Interviewer: The target is O-acyl-ADP-ribose deacylase 1, with this sequence: MSAGIAAIFKKKFGGVQELLNQHKKTGDVAILKRETRYIYYLISKNKYFHKPTYDNLRKSLEAMKIHCLNNAVTHISMPKIGCGLDRLDWKKVSTMLEEVFEDTNIHITVYTL

The starting minibinder is: MTAEELREMYRSMGKEELLEEFEALIEAPIDNPLEIVAAQIALDVLAEKAAESGASEEEISYRSNYIVEVNN

A model of the two together, with the target as the first chain:
Amino acid sequence: MSAGIAAIFKKKFGGVQELLNQHKKTGDVAILKRETRYIYYLISKNKYFHKPTYDNLRKSLEAMKIHCLNNAVTHISMPKIGCGLDRLDWKKVSTMLEEVFEDTNIHITVYTL
Amino acid sequence: MTAEELREMYRSMGKEELLEEFEALIEAPIDNPLEIVAAQIALDVLAEKAAESGASEEEISYRSNYIVEVNN
């Protein structure tokens, strides 16, 4: 069996299993570390059909901020979190982002299609 | 392509195919910042497919959330 097949299986399952093994709960963040970046999963709800609360989203953002500061992060890229299917109000989410990160030098860029 | 068009494209894919696409989006070096938007849409659709197929609550929970990327 070639090394390529084994590498493909590890790559295919590494990210998802890495997240599941962290066992994070609502109000926290799960983290994938990669060579040049972190990928943060903001755990803002615990069931698919539930809408996240602004309080739980804020808790997840605070947890992300702490990890960013501890790891010298200077730039964050994100979509308009919570505003797709969950239909949170972007004005409220963007205000929350400004408040949570106000005391940092971290730059946040929000991308849309 | 709009977010709705991309979501419909992902909805038309099989679950295993979409999972591979999602993992490729989050594992690849970022050359196009819009890939984080695409990854979020793929994750949303994966949560939808997981709920429809009766996946475990833990799997559905992780797929029902938001992703954010940071560069050092």
């Amino acid at each position: 069996m070639s090394a390529g097949i084994a590498a493909i299986f590890k790559k295919k399952f590494g990210g998802v299993q890495e997240l599941l093994n962290q066992h994070k709960k609502t109000g926290d963040v799960a983290i994938l570390k990669r060579e040049t970046r972190y990928i943060y999963y903001l755990i803002s709800k615990n069931k698919y059909f539930h809408k996240p609360t602004y309080d739980n989203l804020r808790k997840s953002l605070e947890a992300m901020k702490i990890h960013c500061l501890n790891n010298a992060v200077t730039h964050i890229s994100m979509p308009k979190i919570g505003c797709g299917l969950d239909r949170l109000d972007w004005k409220k989410v963007s205000t929350m982002l400004e408040e949570v990160f106000e005391d940092t030098n971290i730059h946040i860029t929000v991308y849309t299609l | 392509m709009t977010a709705e068009e991309l979501r419909e494209m992902y909805r038309s894919m099989g679950k295993e195919e979409l999972l591979e696409e999602f993992e490729a989006l989050i594992e690849a070096p970022i050359d196009n910042p819009l890939e984080i938007v695409a990854a979020q849409i793929a994750l949303d659709v994966l949560a939808e497919k997981a709920a429809e197929s009766g996946a475990s609550e833990e799997e559905i929970s992780y797929r029902s959330n938001y992703i954010v990327e940071v560069n050092n």

Designer: All structures, and the effects of all substitutions, are computed predictions rather than measurements.

Interviewer: What does E69R do in the binder's strand?

Designer: It is predicted to be neutral, so the start remains the running best. Glu69 forms a salt bridge with target Arg37. Arg69 puts a like charge there instead, but rests against target Ile39 and keeps the backbone hydrogen bonding to target Ser77. The salt bridge seems dispensable.

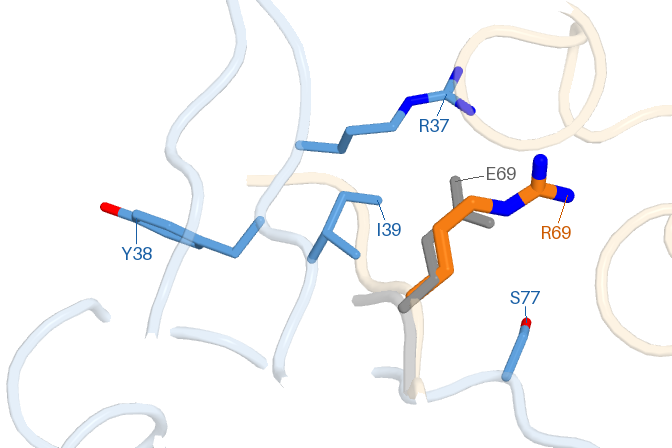
E69R beside target Arg37, Tyr38, Ile39 and Ser77, with the old side chain gray, the new one orange and target residues blue. Dashes in these pictures mark polar contacts in a single prediction; the discussion ignores those that don't recur across predictions.

Interviewer: And E69Q, with N72W at the binder's tip?

Designer: The pair comes out level and is not kept. Gln69 gives up the salt bridge but still lies against target Arg37. Trp72 meets target Thr36, Arg37 and Tyr38, where Asn72 makes little contact, while binder Val70 loses its packing with Tyr38.

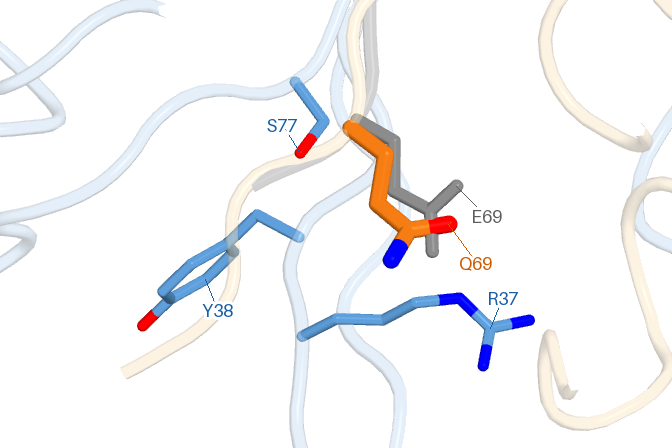
E69Q with target Arg37, Tyr38 and Ser77.

Interviewer: What about L43V in helix 3 and Y66E in the strand?

Designer: Together they are expected to reduce affinity. Binder Leu43 touches target Tyr41, while Tyr66 sits among target Leu42, Pro52, Leu57 and Ile81 and hydrogen-bonds to Asp86. Glutamate would bring negative charge into a largely nonpolar pocket with an acid nearby. That is plausible trouble, but the variant has no reliable placement, and either substitution could be responsible.

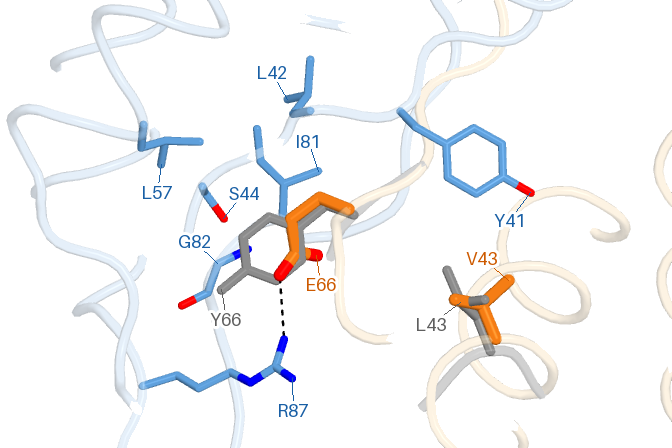
Y66E and L43V with target Tyr41, Leu42, Ser44, Leu57, Ile81, Gly82 and Arg87.

Interviewer: How does V68I fare, further along the strand?

Designer: It is predicted to be neutral and is set aside. Like valine, isoleucine pairs its backbone with target Tyr40 and nestles against Leu42, Met64 and Met78. Both are branched, nonpolar and suited to strands, and the extra carbon apparently adds little.

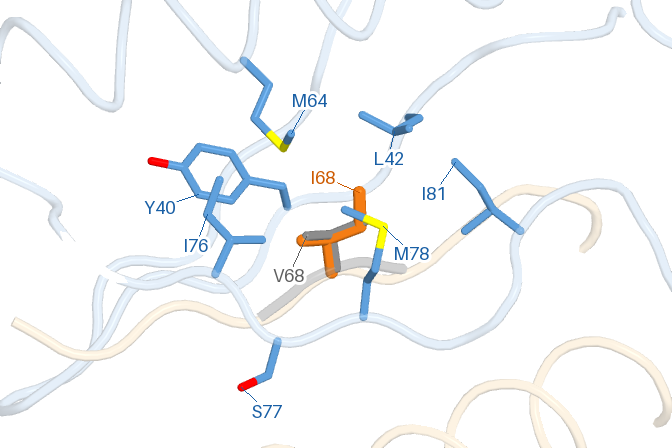
V68I among target Tyr40, Leu42, Met64, Ile76, Ser77, Met78 and Ile81.

Interviewer: And V37A in helix 3?

Designer: That is predicted to be deleterious. Binder Val37 covers the target's last residues, Tyr111, Thr112 and Leu113. The variant's binding geometry is uncertain, but alanine is probably too short to maintain that packing.

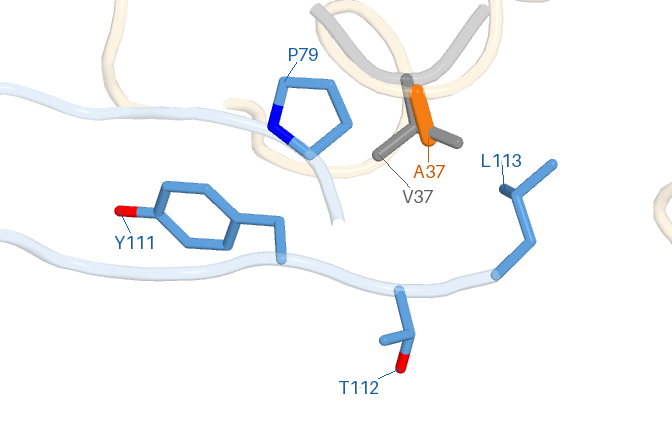
V37A near target Pro79, Tyr111, Thr112 and Leu113.

Interviewer: What happens with F22K in helix 2 and I36V in helix 3?

Designer: The design comes out behind, without a dependable model of the complex. Binder Phe22 lies against target Tyr41, and Ile36 against target Met78. Replacing a ring with a charge or shortening the isoleucine could each weaken nonpolar packing, and their effects cannot be separated.

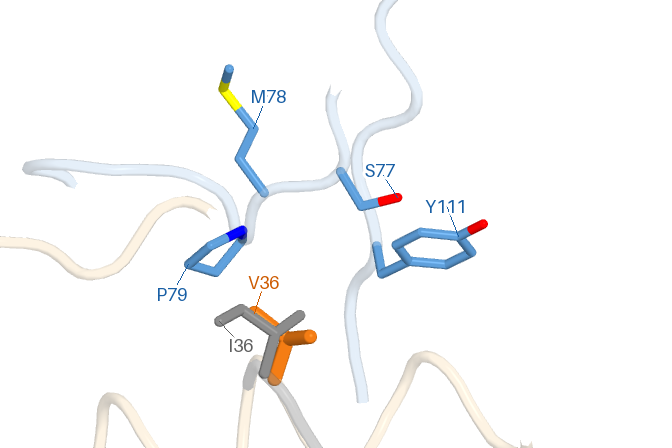
I36V near target Ser77, Met78, Pro79 and Tyr111.

Interviewer: What about L43E and A47N, both in helix 3?

Designer: They are expected to reduce affinity sharply. The original Leu43 and Ala47 contact target Tyr41 and Tyr48, respectively. Polar replacements may suit those aromatic surfaces poorly, and asparagine is less favorable in a helix. The new contacts are too uncertain to confirm either idea.

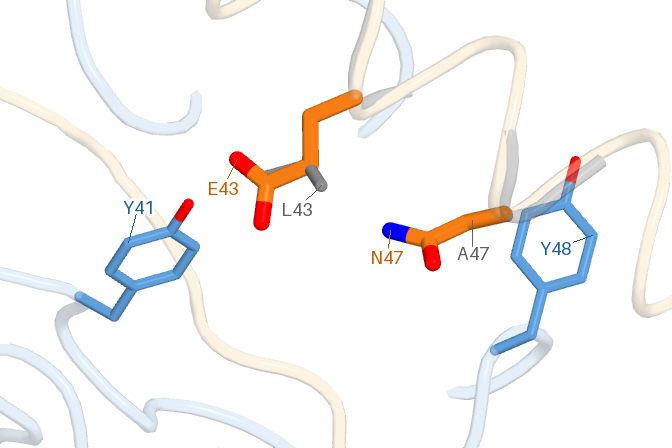
A47N and L43E near target Tyr41 and Tyr48, with the variant laid onto the earlier design's pose.

Interviewer: How about N65P, in the loop before the strand?

Designer: It comes out even, so the start stays. Asn65 touches target Leu42 and Ile43 and hydrogen-bonds to the backbone of Ser44 and Lys45. Proline trades all that for contact with target Tyr41, suggesting those hydrogen bonds are not essential.

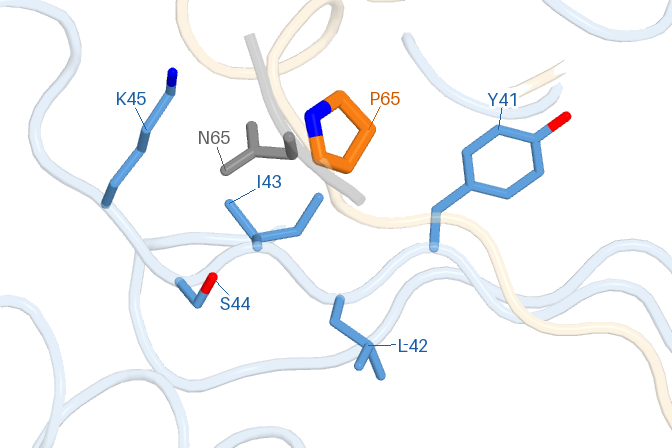
N65P with target Tyr41, Leu42, Ile43, Ser44 and Lys45.

Interviewer: And A3L in helix 1, together with Y66H?

Designer: That design falls far behind in the prediction and cannot be placed reliably. Binder Ala3 only grazes target Leu113, whereas Tyr66 fills a pocket and reaches target Asp86. I suspect the smaller, more polar histidine, though neither substitution appears alone.

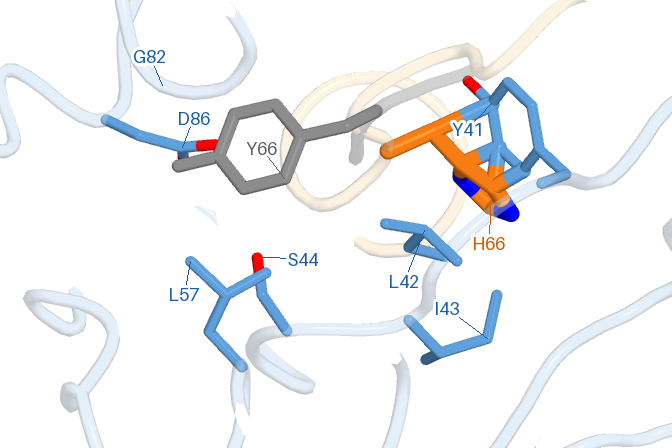
Y66H with target Tyr41, Leu42, Ile43, Ser44, Leu57, Gly82 and Asp86.

Interviewer: What does A3M do, with N71H just past the strand?

Designer: The pair is predicted to be neutral and is dropped. Met3 reaches target Leu113 more fully than alanine. His71 retains the backbone pairing with target His75 and extends it to Thr74. These added contacts bring no evident gain.

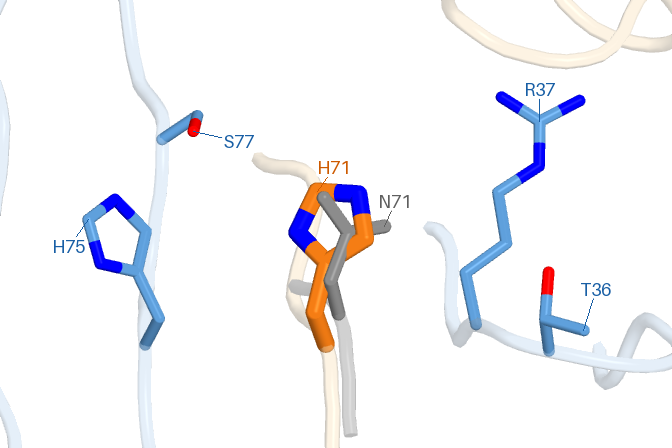
N71H near target Thr36, Arg37, His75 and Ser77.

Interviewer: And I26K in helix 2?

Designer: It is expected to reduce affinity. Binder Ile26 hydrogen-bonds through its backbone to target Arg37, which lysine could also do. A positive charge near that arginine, or lost nonpolar bulk, may be the problem, but no trustworthy arrangement emerges to show it.

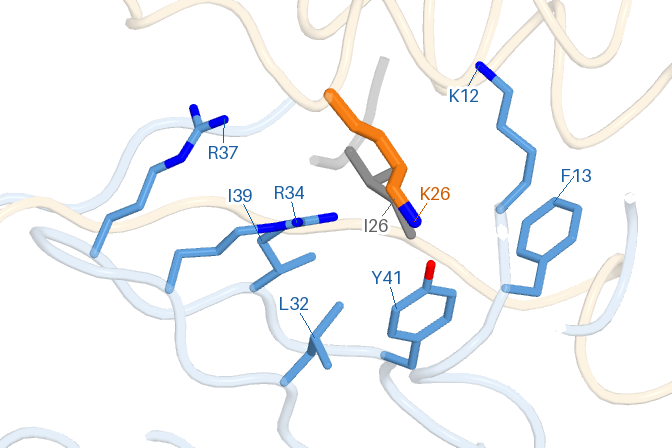
I26K with target Lys12, Phe13, Leu32, Arg34, Arg37, Ile39 and Tyr41.

Interviewer: What about I60Y in helix 4, plus N65S?

Designer: The pair is predicted to be beneficial and becomes the running best. Ile60 touches only target Tyr48, while Tyr60 spreads across Lys45, Asn46, Lys47 and Tyr48. Ser65 exchanges asparagine's contacts for target Tyr41. A broad ring plausibly covers this target loop better, though the credit belongs to the pair.

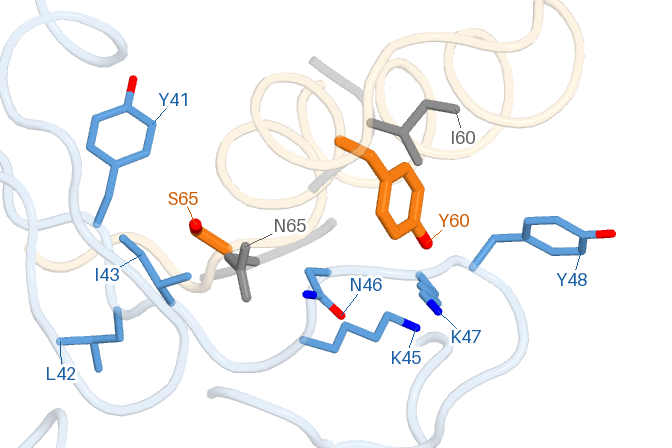
N65S and I60Y with target Tyr41, Leu42, Ile43, Lys45, Asn46, Lys47 and Tyr48.

Interviewer: From there, what do Y60R and E69I do?

Designer: They come out behind. Arg60 finds no stable contact on the target loop, perhaps repelled by its lysines, and binder Glu57 and Ser61 lose packing there too. Ile69 keeps target Ile39 and Ser77 but leaves Arg37. Since earlier designs tolerate losing that salt bridge, position 60 is the likelier cause.

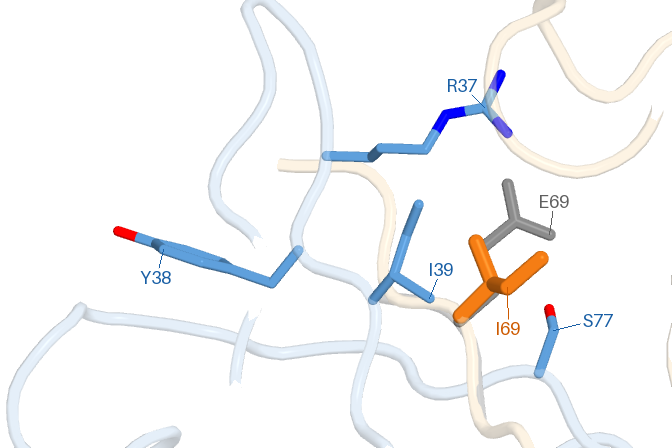
E69I with target Arg37, Tyr38, Ile39 and Ser77.

Interviewer: And R7M in helix 1, with P33Q in helix 3?

Designer: No real change is predicted, and neither is kept. Met7 settles against target Leu85, which Arg7 only brushes in the running best. Gln33 contacts target Tyr111 just as proline does. Both sites seem tolerant.

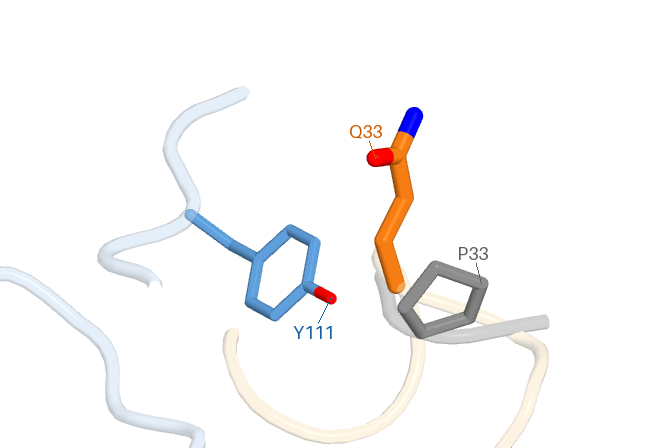
P33Q beside target Tyr111.

Interviewer: How do E23V and I26V fare in helix 2?

Designer: They come out level, leaving the running best unchanged. Glu23 rests on target Gly14, while Val23 hardly reaches the target. Val26 preserves the backbone hydrogen bond to target Arg37 and, unlike lysine, stays nonpolar, which may be why it is tolerated.

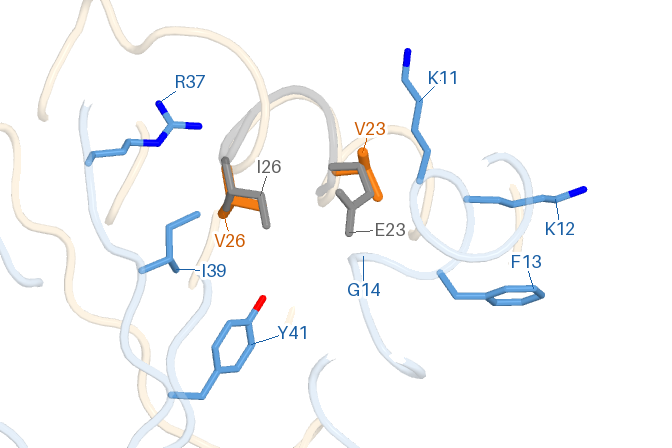
E23V and I26V with target Lys11, Lys12, Phe13, Gly14, Arg37, Ile39 and Tyr41.

Interviewer: What about E57D in helix 4, with S65A?

Designer: This design is expected to enhance affinity and becomes the running best. Asp57 keeps glutamate's salt bridge to target Lys47, and Ala65 keeps serine's contact with target Tyr41. Elsewhere, binder Arg63 gains a hydrogen bond to the backbone of target Phe13, while some packing with target Arg37 and Ile39 is lost. The contacts do not clearly explain the gain.

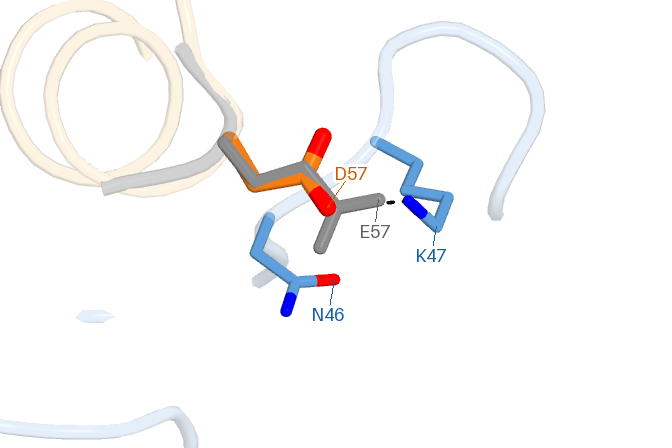
E57D beside target Asn46 and Lys47.

Interviewer: And E69R on this background?

Designer: Here it comes out ahead and is carried forward. Arg69 loses the salt bridge and lies against target Arg37 despite their like charges, keeping its backbone pairing with Ser77. Binder Asn71 regains its pairing with target His75, and Ser64 hydrogen-bonds to the backbone of target Lys45, although Ile26 and Arg63 lose hydrogen bonds. Since the same substitution is neutral in the starting design, the benefit may reflect a shift in the overall fit.

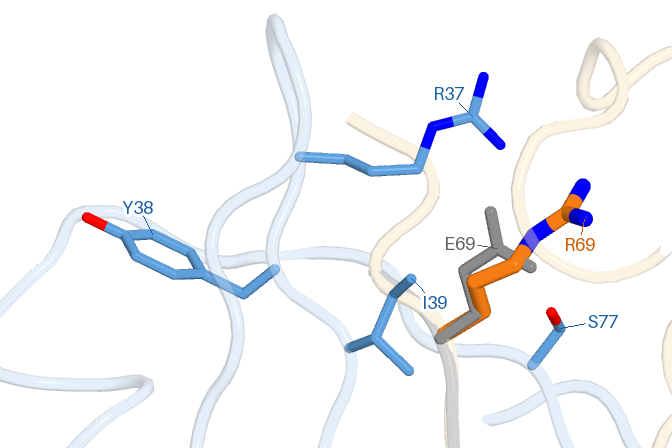
E69R with target Arg37, Tyr38, Ile39 and Ser77.

Interviewer: What do E16W in helix 2 and Y62V in helix 4 do?

Designer: They are predicted to be deleterious and are not kept. Glu16 forms a salt bridge with target Lys12, whereas Trp16 makes no lasting contact. Tyr62 hydrogen-bonds to the backbone of target Leu19 and Lys24 and also packs against Leu20, Ala30 and Ile43. Valine retains only a touch on Leu19. Either loss could matter.

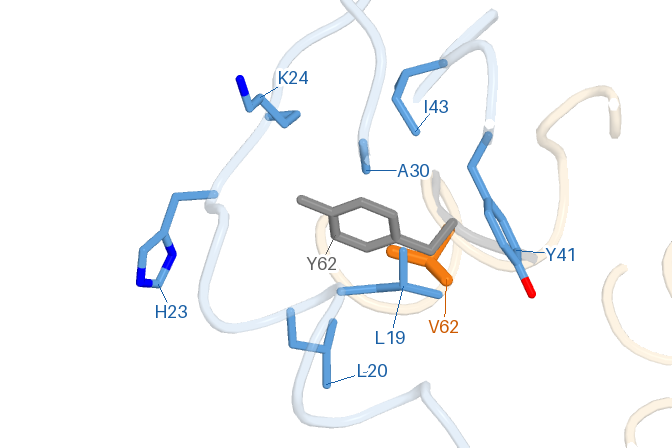
Y62V with target Leu19, Leu20, His23, Lys24, Ala30, Tyr41 and Ile43.

Interviewer: Which design is best overall?

Designer: The one carrying E57D, I60Y, N65A and E69R. It comes out far ahead of the start, with a confidently predicted interface: MTAEELREMYRSMGKEELLEEFEALIEAPIDNPLEIVAAQIALDVLAEKAAESGASDEEYSYRSAYIVRVNN

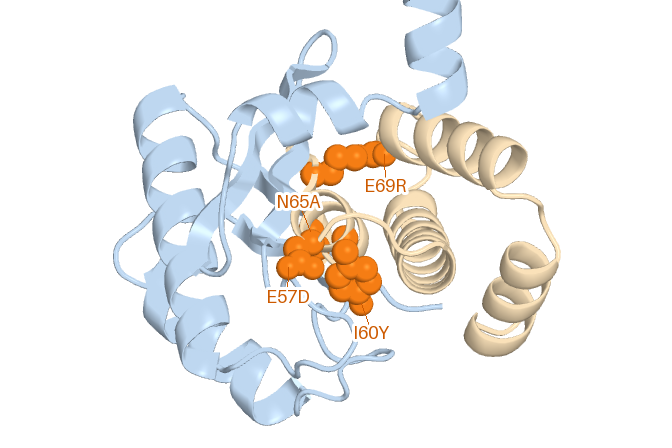
The whole final complex, with the target pale blue, the binder pale orange and side chains that differ from the start as orange spheres.

Interviewer: So what does this target want from a binder?

Designer: The predictions favor a strand whose backbone pairs with target Tyr38, Tyr40 and Leu42 on one side and His75 and Ser77 on the other. Along it, they favor tyrosine at binder position 66, filling the pocket by target Leu57 and Asp86, and branched nonpolar residues at 68 and 70.

Around the strand, they favor Tyr60 across the target's Lys45 to Tyr48 loop, an acid at 57 for target Lys47, and Tyr62 reaching toward target Leu19 and Lys24. Binder Val37 should keep its bulk against the target's end, and position 26 is best left nonpolar. Position 65 can be small, and 69 needs no salt bridge, with arginine helping only in the later background.

They disfavor shrinking Tyr62 or Tyr66, arginine at 60, and charged replacements for Phe22 or Leu43 against target Tyr41, though those warnings rest on paired substitutions. Extra contacts at the binder's ends bring no predicted gain.